The starting design was an antibody Fv modelled against the molybdopterin synthase sulfur carrier subunit from the Terrabacteria group, which it met mainly through CDR-H3 and the light-chain loops. Every structure and every effect on binding below came from computational prediction, and nothing was measured.

Target: MSQVTVLLRGAYRDFAGRSRMSVDAATVGEALERAIEACPALRERVRDEHGRLREHLNVFANDEDIRRLDGERTALNEGDIVHLIPAISGG

Starting design: VH: QVELVQSGAEVKKPGESLKISCKGSGYSSSISGIGWVRQAPGKGLEWMGIINPEDGDTRYSPSFQGQVTISADKSISTAYLQWSSLKASDTAMYYCATLYWLRETLAYWGQGTLVTVSS VL: DIALTQPASVSGSPGQSITISCTGTSSDNGDHYIISWYQQHPGKAPKLMIYDDDQRPSGVSNRFSGSKSGNTASLTISGLQAEDEADYYCSSFVWPTLSTVFGGGTKLTVL

Folding the sequences together gives this model.
Amino acid sequence: MSQVTVLLRGAYRDFAGRSRMSVDAATVGEALERAIEACPALRERVRDEHGRLREHLNVFANDEDIRRLDGERTALNEGDIVHLIPAISGG
Amino acid sequence: QVELVQSGAEVKKPGESLKISCKGSGYSSSISGIGWVRQAPGKGLEWMGIINPEDGDTRYSPSFQGQVTISADKSISTAYLQWSSLKASDTAMYYCATLYWLRETLAYWGQGTLVTVSS
Amino acid sequence: DIALTQPASVSGSPGQSITISCTGTSSDNGDHYIISWYQQHPGKAPKLMIYDDDQRPSGVSNRFSGSKSGNTASLTISGLQAEDEADYYCSSFVWPTLSTVFGGGTKLTVL
């Protein structure tokens, strides 16, 4: 378990009513669940009906997209930041 | 090294059209947009709008919606700001800057393009 | 829409510390937004000094620090030097409009 920050970008801040949360988590998936527990309004914005990450949500562990890592199983260290970022493409 | 190079200063008359450019290098357009910021002489910074160069999605500040056109040509890493009919009140310094989505900041700025519109 | 209010000017003597405030006027939830700070010398483009409320980009002197408490963000400059004389802008980024909101700017004079 590491203390990490879940940092909400874009509309996720508005859904949660806050820009960040400090949580104890060992993986990105755990950090996301801790954030959803603290702010249930995030669940539908982060997860689809099958419990998978929404297609238009980007999740970063520090400066790396978790799709280039181990996805939600990506291990976290003390002081890491998990960013929730809406897809910016809209044209 | 990230670099944004803007086109040179312009002196125009009211009613003329203008298109200024911002050529970027050393950054990834997949993680940054190109924003435009106006600064009238002696005034503060004003946000004009942003373009995502990947797909051309463009968002304007309400004050500038319908007043300017923001566009991009991804093939040459260049964003543009254009007016169809300049007004004297368009006299200002115009900056382009990268907006890095991960930090929501204007991390790198062009040198500015001074536009002077006078009769 | 958020509006960011800054004092028009502040001043200090070389070697002193000064603080520039930036107060948000949105729905009064300071946790809703994140503040960045920019420095602008005359005739030059702004330079990012602080992001994510309190983080310094690489290459920014540790004399510059940021903080936020409630709806008020602060930029503190310690050990004032003549080159710190500039305009300082706070800003926040707003979704879904993808817009940067700037404060009105604060002119810092070093006396």

Binder residues carry H: for the heavy chain or L: for the light chain, and residues without a prefix belong to the target. Numbering runs sequentially along each chain.

In CDR-H3, H:L102 lay against F60, D63, H83 and I85, while H:E104 formed salt bridges with R9 and R13. CDR-L2 added more acidic groups, pairing L:D52 with R9 and L:D53 with R20. CDR-L1 ran along the stretch from R13 to S19, L:W95 of CDR-L3 rested on G10, P86 and I88, and CDR-H2 met the target's tail at S89 and G90. Each mutant was made from the best design so far, called the baseline, and compared with it.

H:R103T, in CDR-H3, was predicted to be tolerated, with no clear change in binding. The arginine had formed a salt bridge with D63, whereas the short, neutral threonine only grazed R9. That charge pair apparently contributed little, as is common when water competes for both partners. The baseline stayed as it was.

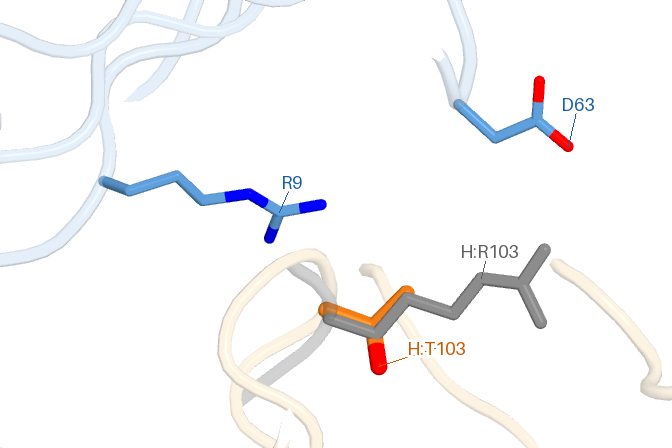
H:R103T near R9 and D63, with the old side chain in gray, the new one in orange and target residues in blue. In every panel, a dashed line is a polar contact in that particular model; the discussion ignores those that don't recur across predictions.

L:D31T, in CDR-L1, ranked about level with the baseline and was not kept. The aspartate had leaned on R18 and hydrogen-bonded to S19 through its backbone. Threonine made only a glancing contact with D14, which suggested that this part of the loop could sit differently at little cost.

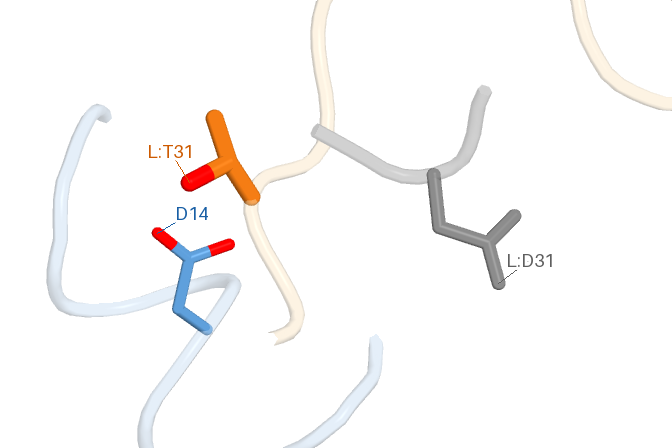
L:D31T beside D14, with the old binder laid onto the new pose.

H:W101I, in CDR-H3, was predicted to improve binding and became the baseline. Tryptophan had rested on I88, while isoleucine hardly reached the target, just brushing R9. Elsewhere, L:L98 came into contact with I88, and the backbone-to-backbone hydrogen bond between L:D31 and S19 disappeared. Removing the bulky ring may have let CDR-L3 settle against I88, so the benefit was probably indirect.

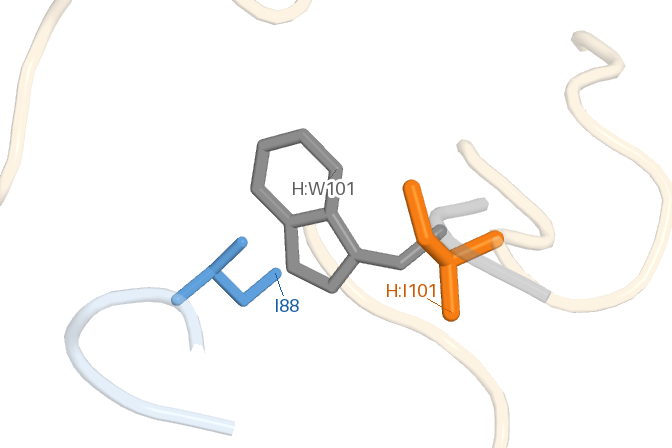
H:W101I shown with I88.

L:L98E, in CDR-L3, ranked lower, and leucine stayed. Both side chains lay against I88, so the contact survived but its chemistry changed. A carboxylate is costly to shield from water, and an isoleucine offers no charge or side-chain hydrogen bond in return, which plausibly made glutamate the poorer neighbour.

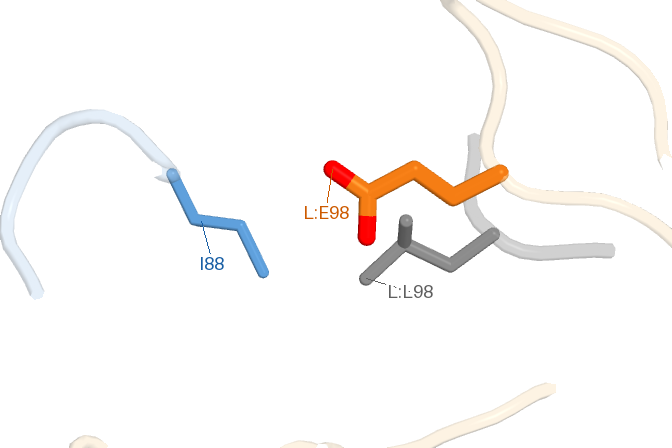
L:L98E next to I88.

L:P96D, in the same loop, was predicted to be neutral and was not carried forward. Neither residue made a lasting contact with the target. The loop seemed able to accept a negative charge here and to do without proline's rigidity.

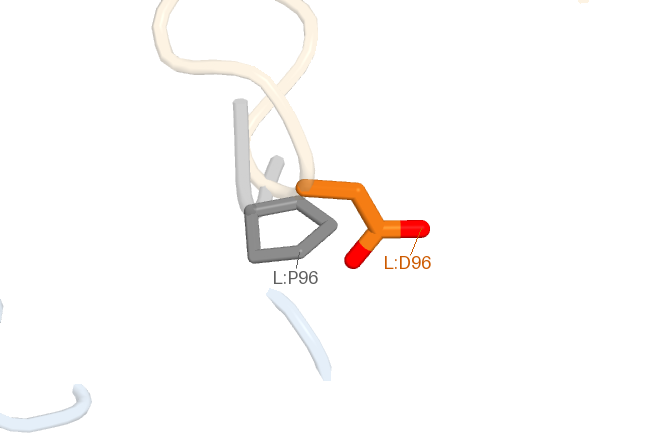
L:P96D, with no target residue close enough to be drawn.

L:W95I was predicted to impair binding severely and was discarded. In this baseline the tryptophan spread across R9, G10, P86 and I88, but isoleucine reached only G10. The hydrogen bond from H:Y100 to D63 also went, although L:D31 regained its backbone bond to S19. A compact, branched side chain apparently could not span the R9 region and the target's C-terminal segment as the broad indole had.

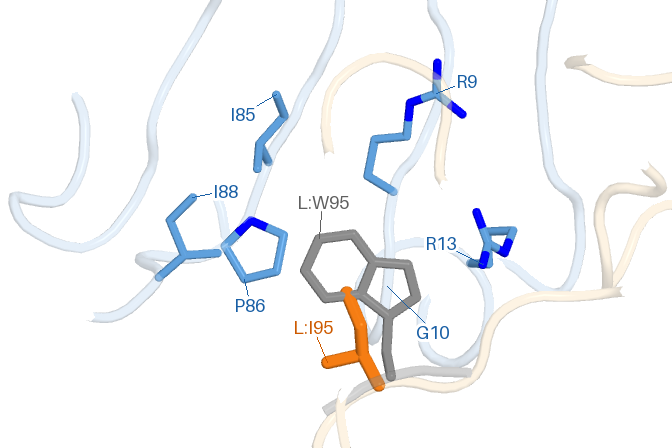
L:W95I among R9, G10, R13, I85, P86 and I88.

L:I34V, in CDR-L1, ranked higher and joined H:W101I in the baseline. Isoleucine had touched R13 and S19. Valine, shorter by one carbon, kept R13 and released S19, and the backbone hydrogen bond between L:D31 and S19 returned. The smaller side chain may have given the loop room to fit more comfortably while preserving a nonpolar contact with R13.

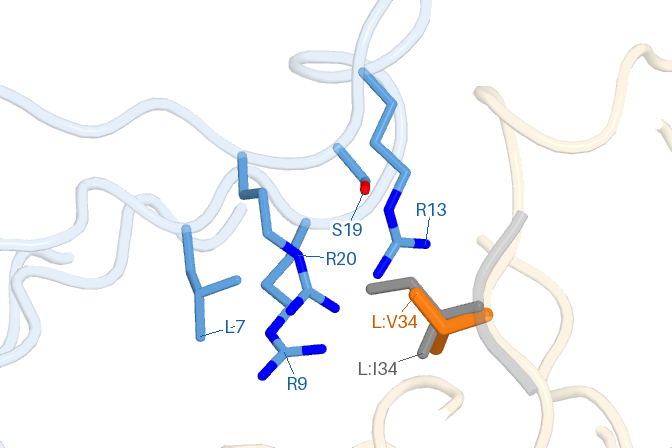
L:I34V with L7, R9, R13, S19 and R20 of the target.

L:W95I, tried again on this new baseline, ranked far lower. This time isoleucine held on to R9, G10 and P86 but lacked the tryptophan's contact with I85. H:L102 lost I85 as well, and L:H32 exchanged its contacts with D14 for a backbone hydrogen bond to R13. Touching many of the same residues seemed to be no substitute for covering them with a large, flat ring, and tryptophan remained.

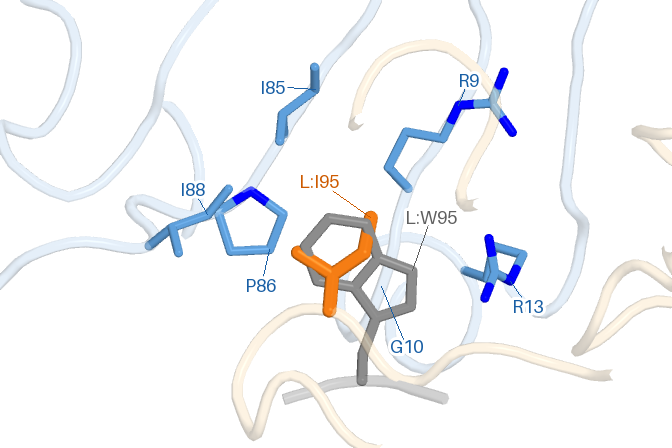
L:W95I in the L:I34V background, with R9, G10, R13, I85, P86 and I88.

H:R103L was predicted to be damaging and was dropped. In this baseline the arginine only skimmed R9, and leucine did the same, so direct contacts did not explain the result. The losses lay elsewhere, in the H:Y100 hydrogen bond to D63 and a salt bridge from L:D54 to R20. Since threonine had been tolerated in the starting design, a disturbance of the nearby loops by leucine seemed likelier than a need for positive charge.

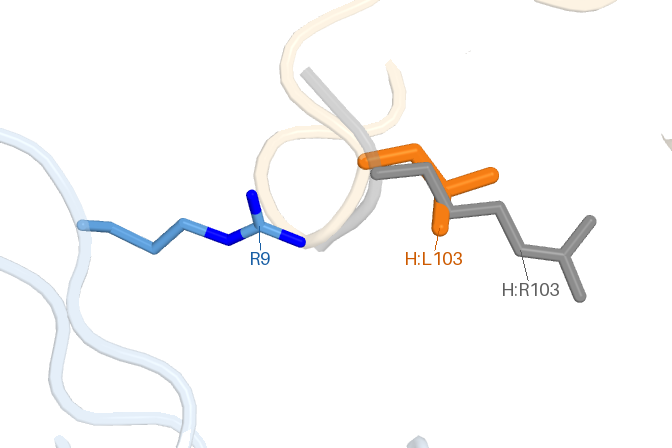
H:R103L near R9.

H:L102Y + L:V34T ranked far below the baseline, and neither replacement was kept. Tyrosine retained the backbone bond to R9 and the packing against F60, D63 and H83. It added hydrogen bonds with D63 and H83 but lost I85. In the light chain, threonine only brushed R9 and R13, where valine had sat firmly against R13.

Around them, H:R103 regained its salt bridge with D63, while the links from H:Y100 to D63 and L:D31 to S19 were lost, along with the packing of L:H32 on D14. Tyrosine may have been too long and polar for the leucine's site, or threonine's hydroxyl may have spoiled a nonpolar contact. Because the replacements came together, neither could be blamed alone.

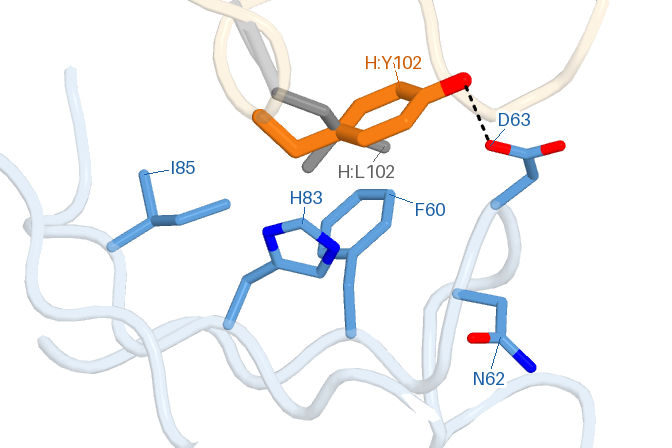
H:L102Y with F60, N62, D63, H83 and I85 of the target.

L:W95T was predicted to be highly damaging, leaving the baseline unchanged. Threonine kept only G10, giving up R9, I85 and P86. A hydrogen bond from H:E104 to the G10 backbone and a contact between L:H32 and G17 appeared but did not compensate. With both a nonpolar and a polar smaller residue faring so poorly, the size and shape of tryptophan looked like the important properties.

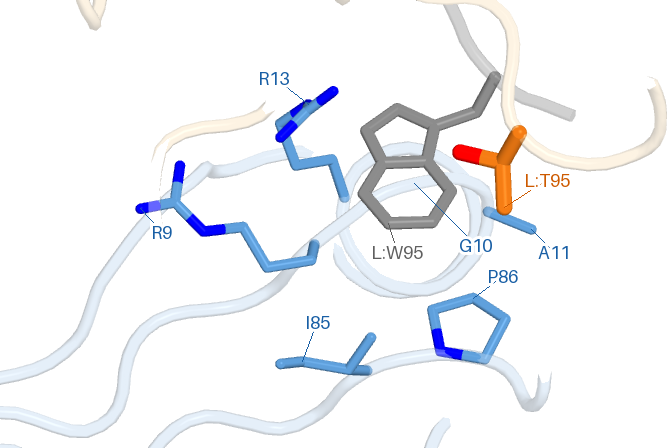
L:W95T among R9, G10, A11, R13, I85 and P86.

L:L98F was predicted to impair binding, so leucine stayed again. Phenylalanine still met I88, while L:H32 lost its hydrogen bond and packing with D14 and picked up G17. Taken with the glutamate result, this suggested that hydrophobicity alone was not enough and that leucine's moderate size and aliphatic shape suited the spot.

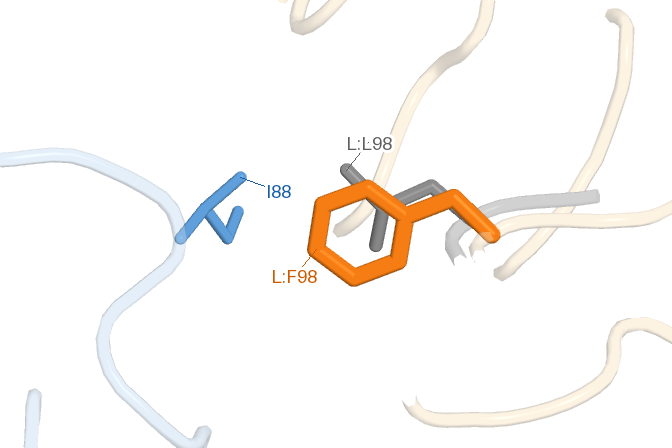
L:L98F next to I88.

H:S30I + L:D31K was predicted to be advantageous, and both replacements entered the baseline. In CDR-H1, serine had scarcely reached D63, whereas the larger isoleucine packed against it. In CDR-L1, lysine gave up the backbone bond to S19 and lay at the edge of contact with D14. Its neighbour L:H32 traded its earlier D14 contacts for backbone hydrogen bonds with R13 and D14 and packing on R13. The added surface at D63, a positive charge near acidic D14 or the rearranged loop could each have helped, but no mutant separated these effects.

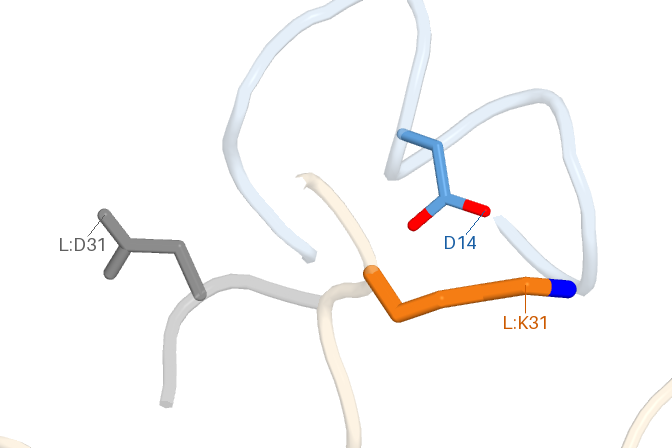
L:D31K beside D14, with the old binder laid onto the new pose.

H:D57A + L:G30D ranked about the same as the baseline and was not adopted. In CDR-H2, alanine still touched G90 but lost the aspartate's contact with S89 and its hydrogen bond to the G90 backbone. In CDR-L1, where glycine had only grazed D14, the new aspartate formed a salt bridge with R13 but also sat near the like charge of D14. H:I101 gained contact with I88, and L:H32 lost its backbone bond to D14. Gains and losses may have cancelled, or each may simply have been small.

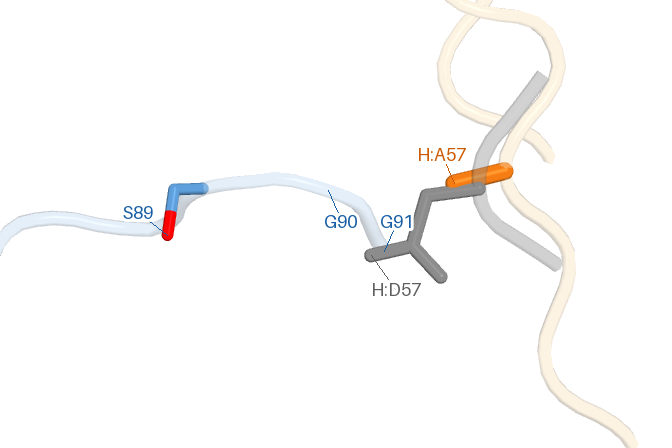
H:D57A with S89, G90 and G91.

L:D52P, in CDR-L2, ranked lower and was rejected. Aspartate had made a salt bridge with R9 and a backbone hydrogen bond with R20, while proline made no stable contact. Also lost were the L:D54 salt bridge to R20, the packing of L:W95 on R9 and the H:Y100 bond to D63. Proline removes the charge and the backbone NH and restricts the loop's shape, and any of these could have mattered beside such an arginine-rich surface.

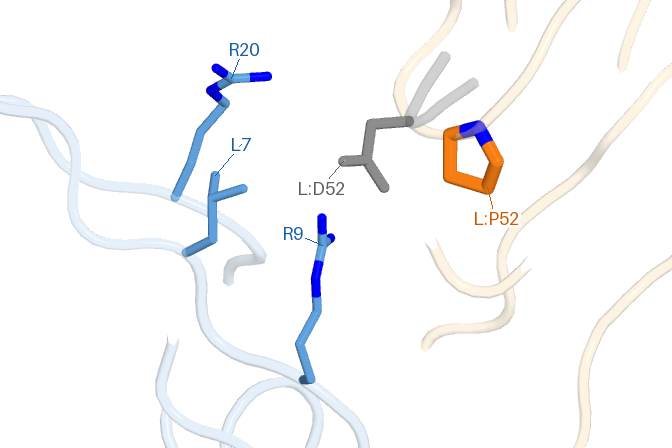
L:D52P with L7, R9 and R20 of the target.

The best design overall carried H:S30I + H:W101I + L:D31K + L:I34V. It ranked far higher than the starting design, and its interface was predicted with confidence.

Final design: VH: QVELVQSGAEVKKPGESLKISCKGSGYSSIISGIGWVRQAPGKGLEWMGIINPEDGDTRYSPSFQGQVTISADKSISTAYLQWSSLKASDTAMYYCATLYILRETLAYWGQGTLVTVSS VL: DIALTQPASVSGSPGQSITISCTGTSSDNGKHYVISWYQQHPGKAPKLMIYDDDQRPSGVSNRFSGSKSGNTASLTISGLQAEDEADYYCSSFVWPTLSTVFGGGTKLTVL

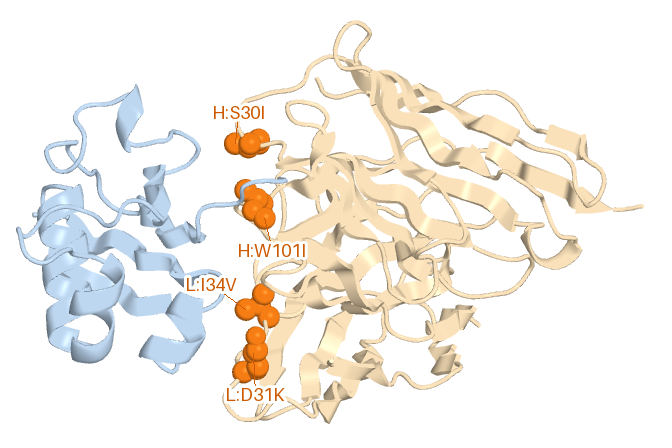
The whole final complex, with the target in pale blue, the binder in pale orange and the side chains that differ from the start as orange spheres.

For this target, the predictions favored a nonpolar centre flanked by acidic groups. The clearest preference was for a broad aromatic at L:W95, covering R9, G10, I85, P86 and I88. Leucine suited L:L98 against I88, and probably also H:L102 against F60, H83 and I85, though that position was only changed as part of a pair. Around this centre, H:E104, L:D52 and L:D54 paired with the arginine patch of R9, R13 and R20, and H:Y100 hydrogen-bonded to D63. Of these polar residues, only L:D52 was tested directly.

Smaller aliphatic side chains were favored at H:I101 and L:V34, as was the combination of H:I30 and L:K31. The replacements to avoid were smaller residues at L:W95, an acidic or aromatic residue at L:L98, proline at L:D52, leucine at H:R103, and H:L102Y together with L:V34T. Extra hydrogen bonds or salt bridges did not rescue mutants that gave up packing at the centre.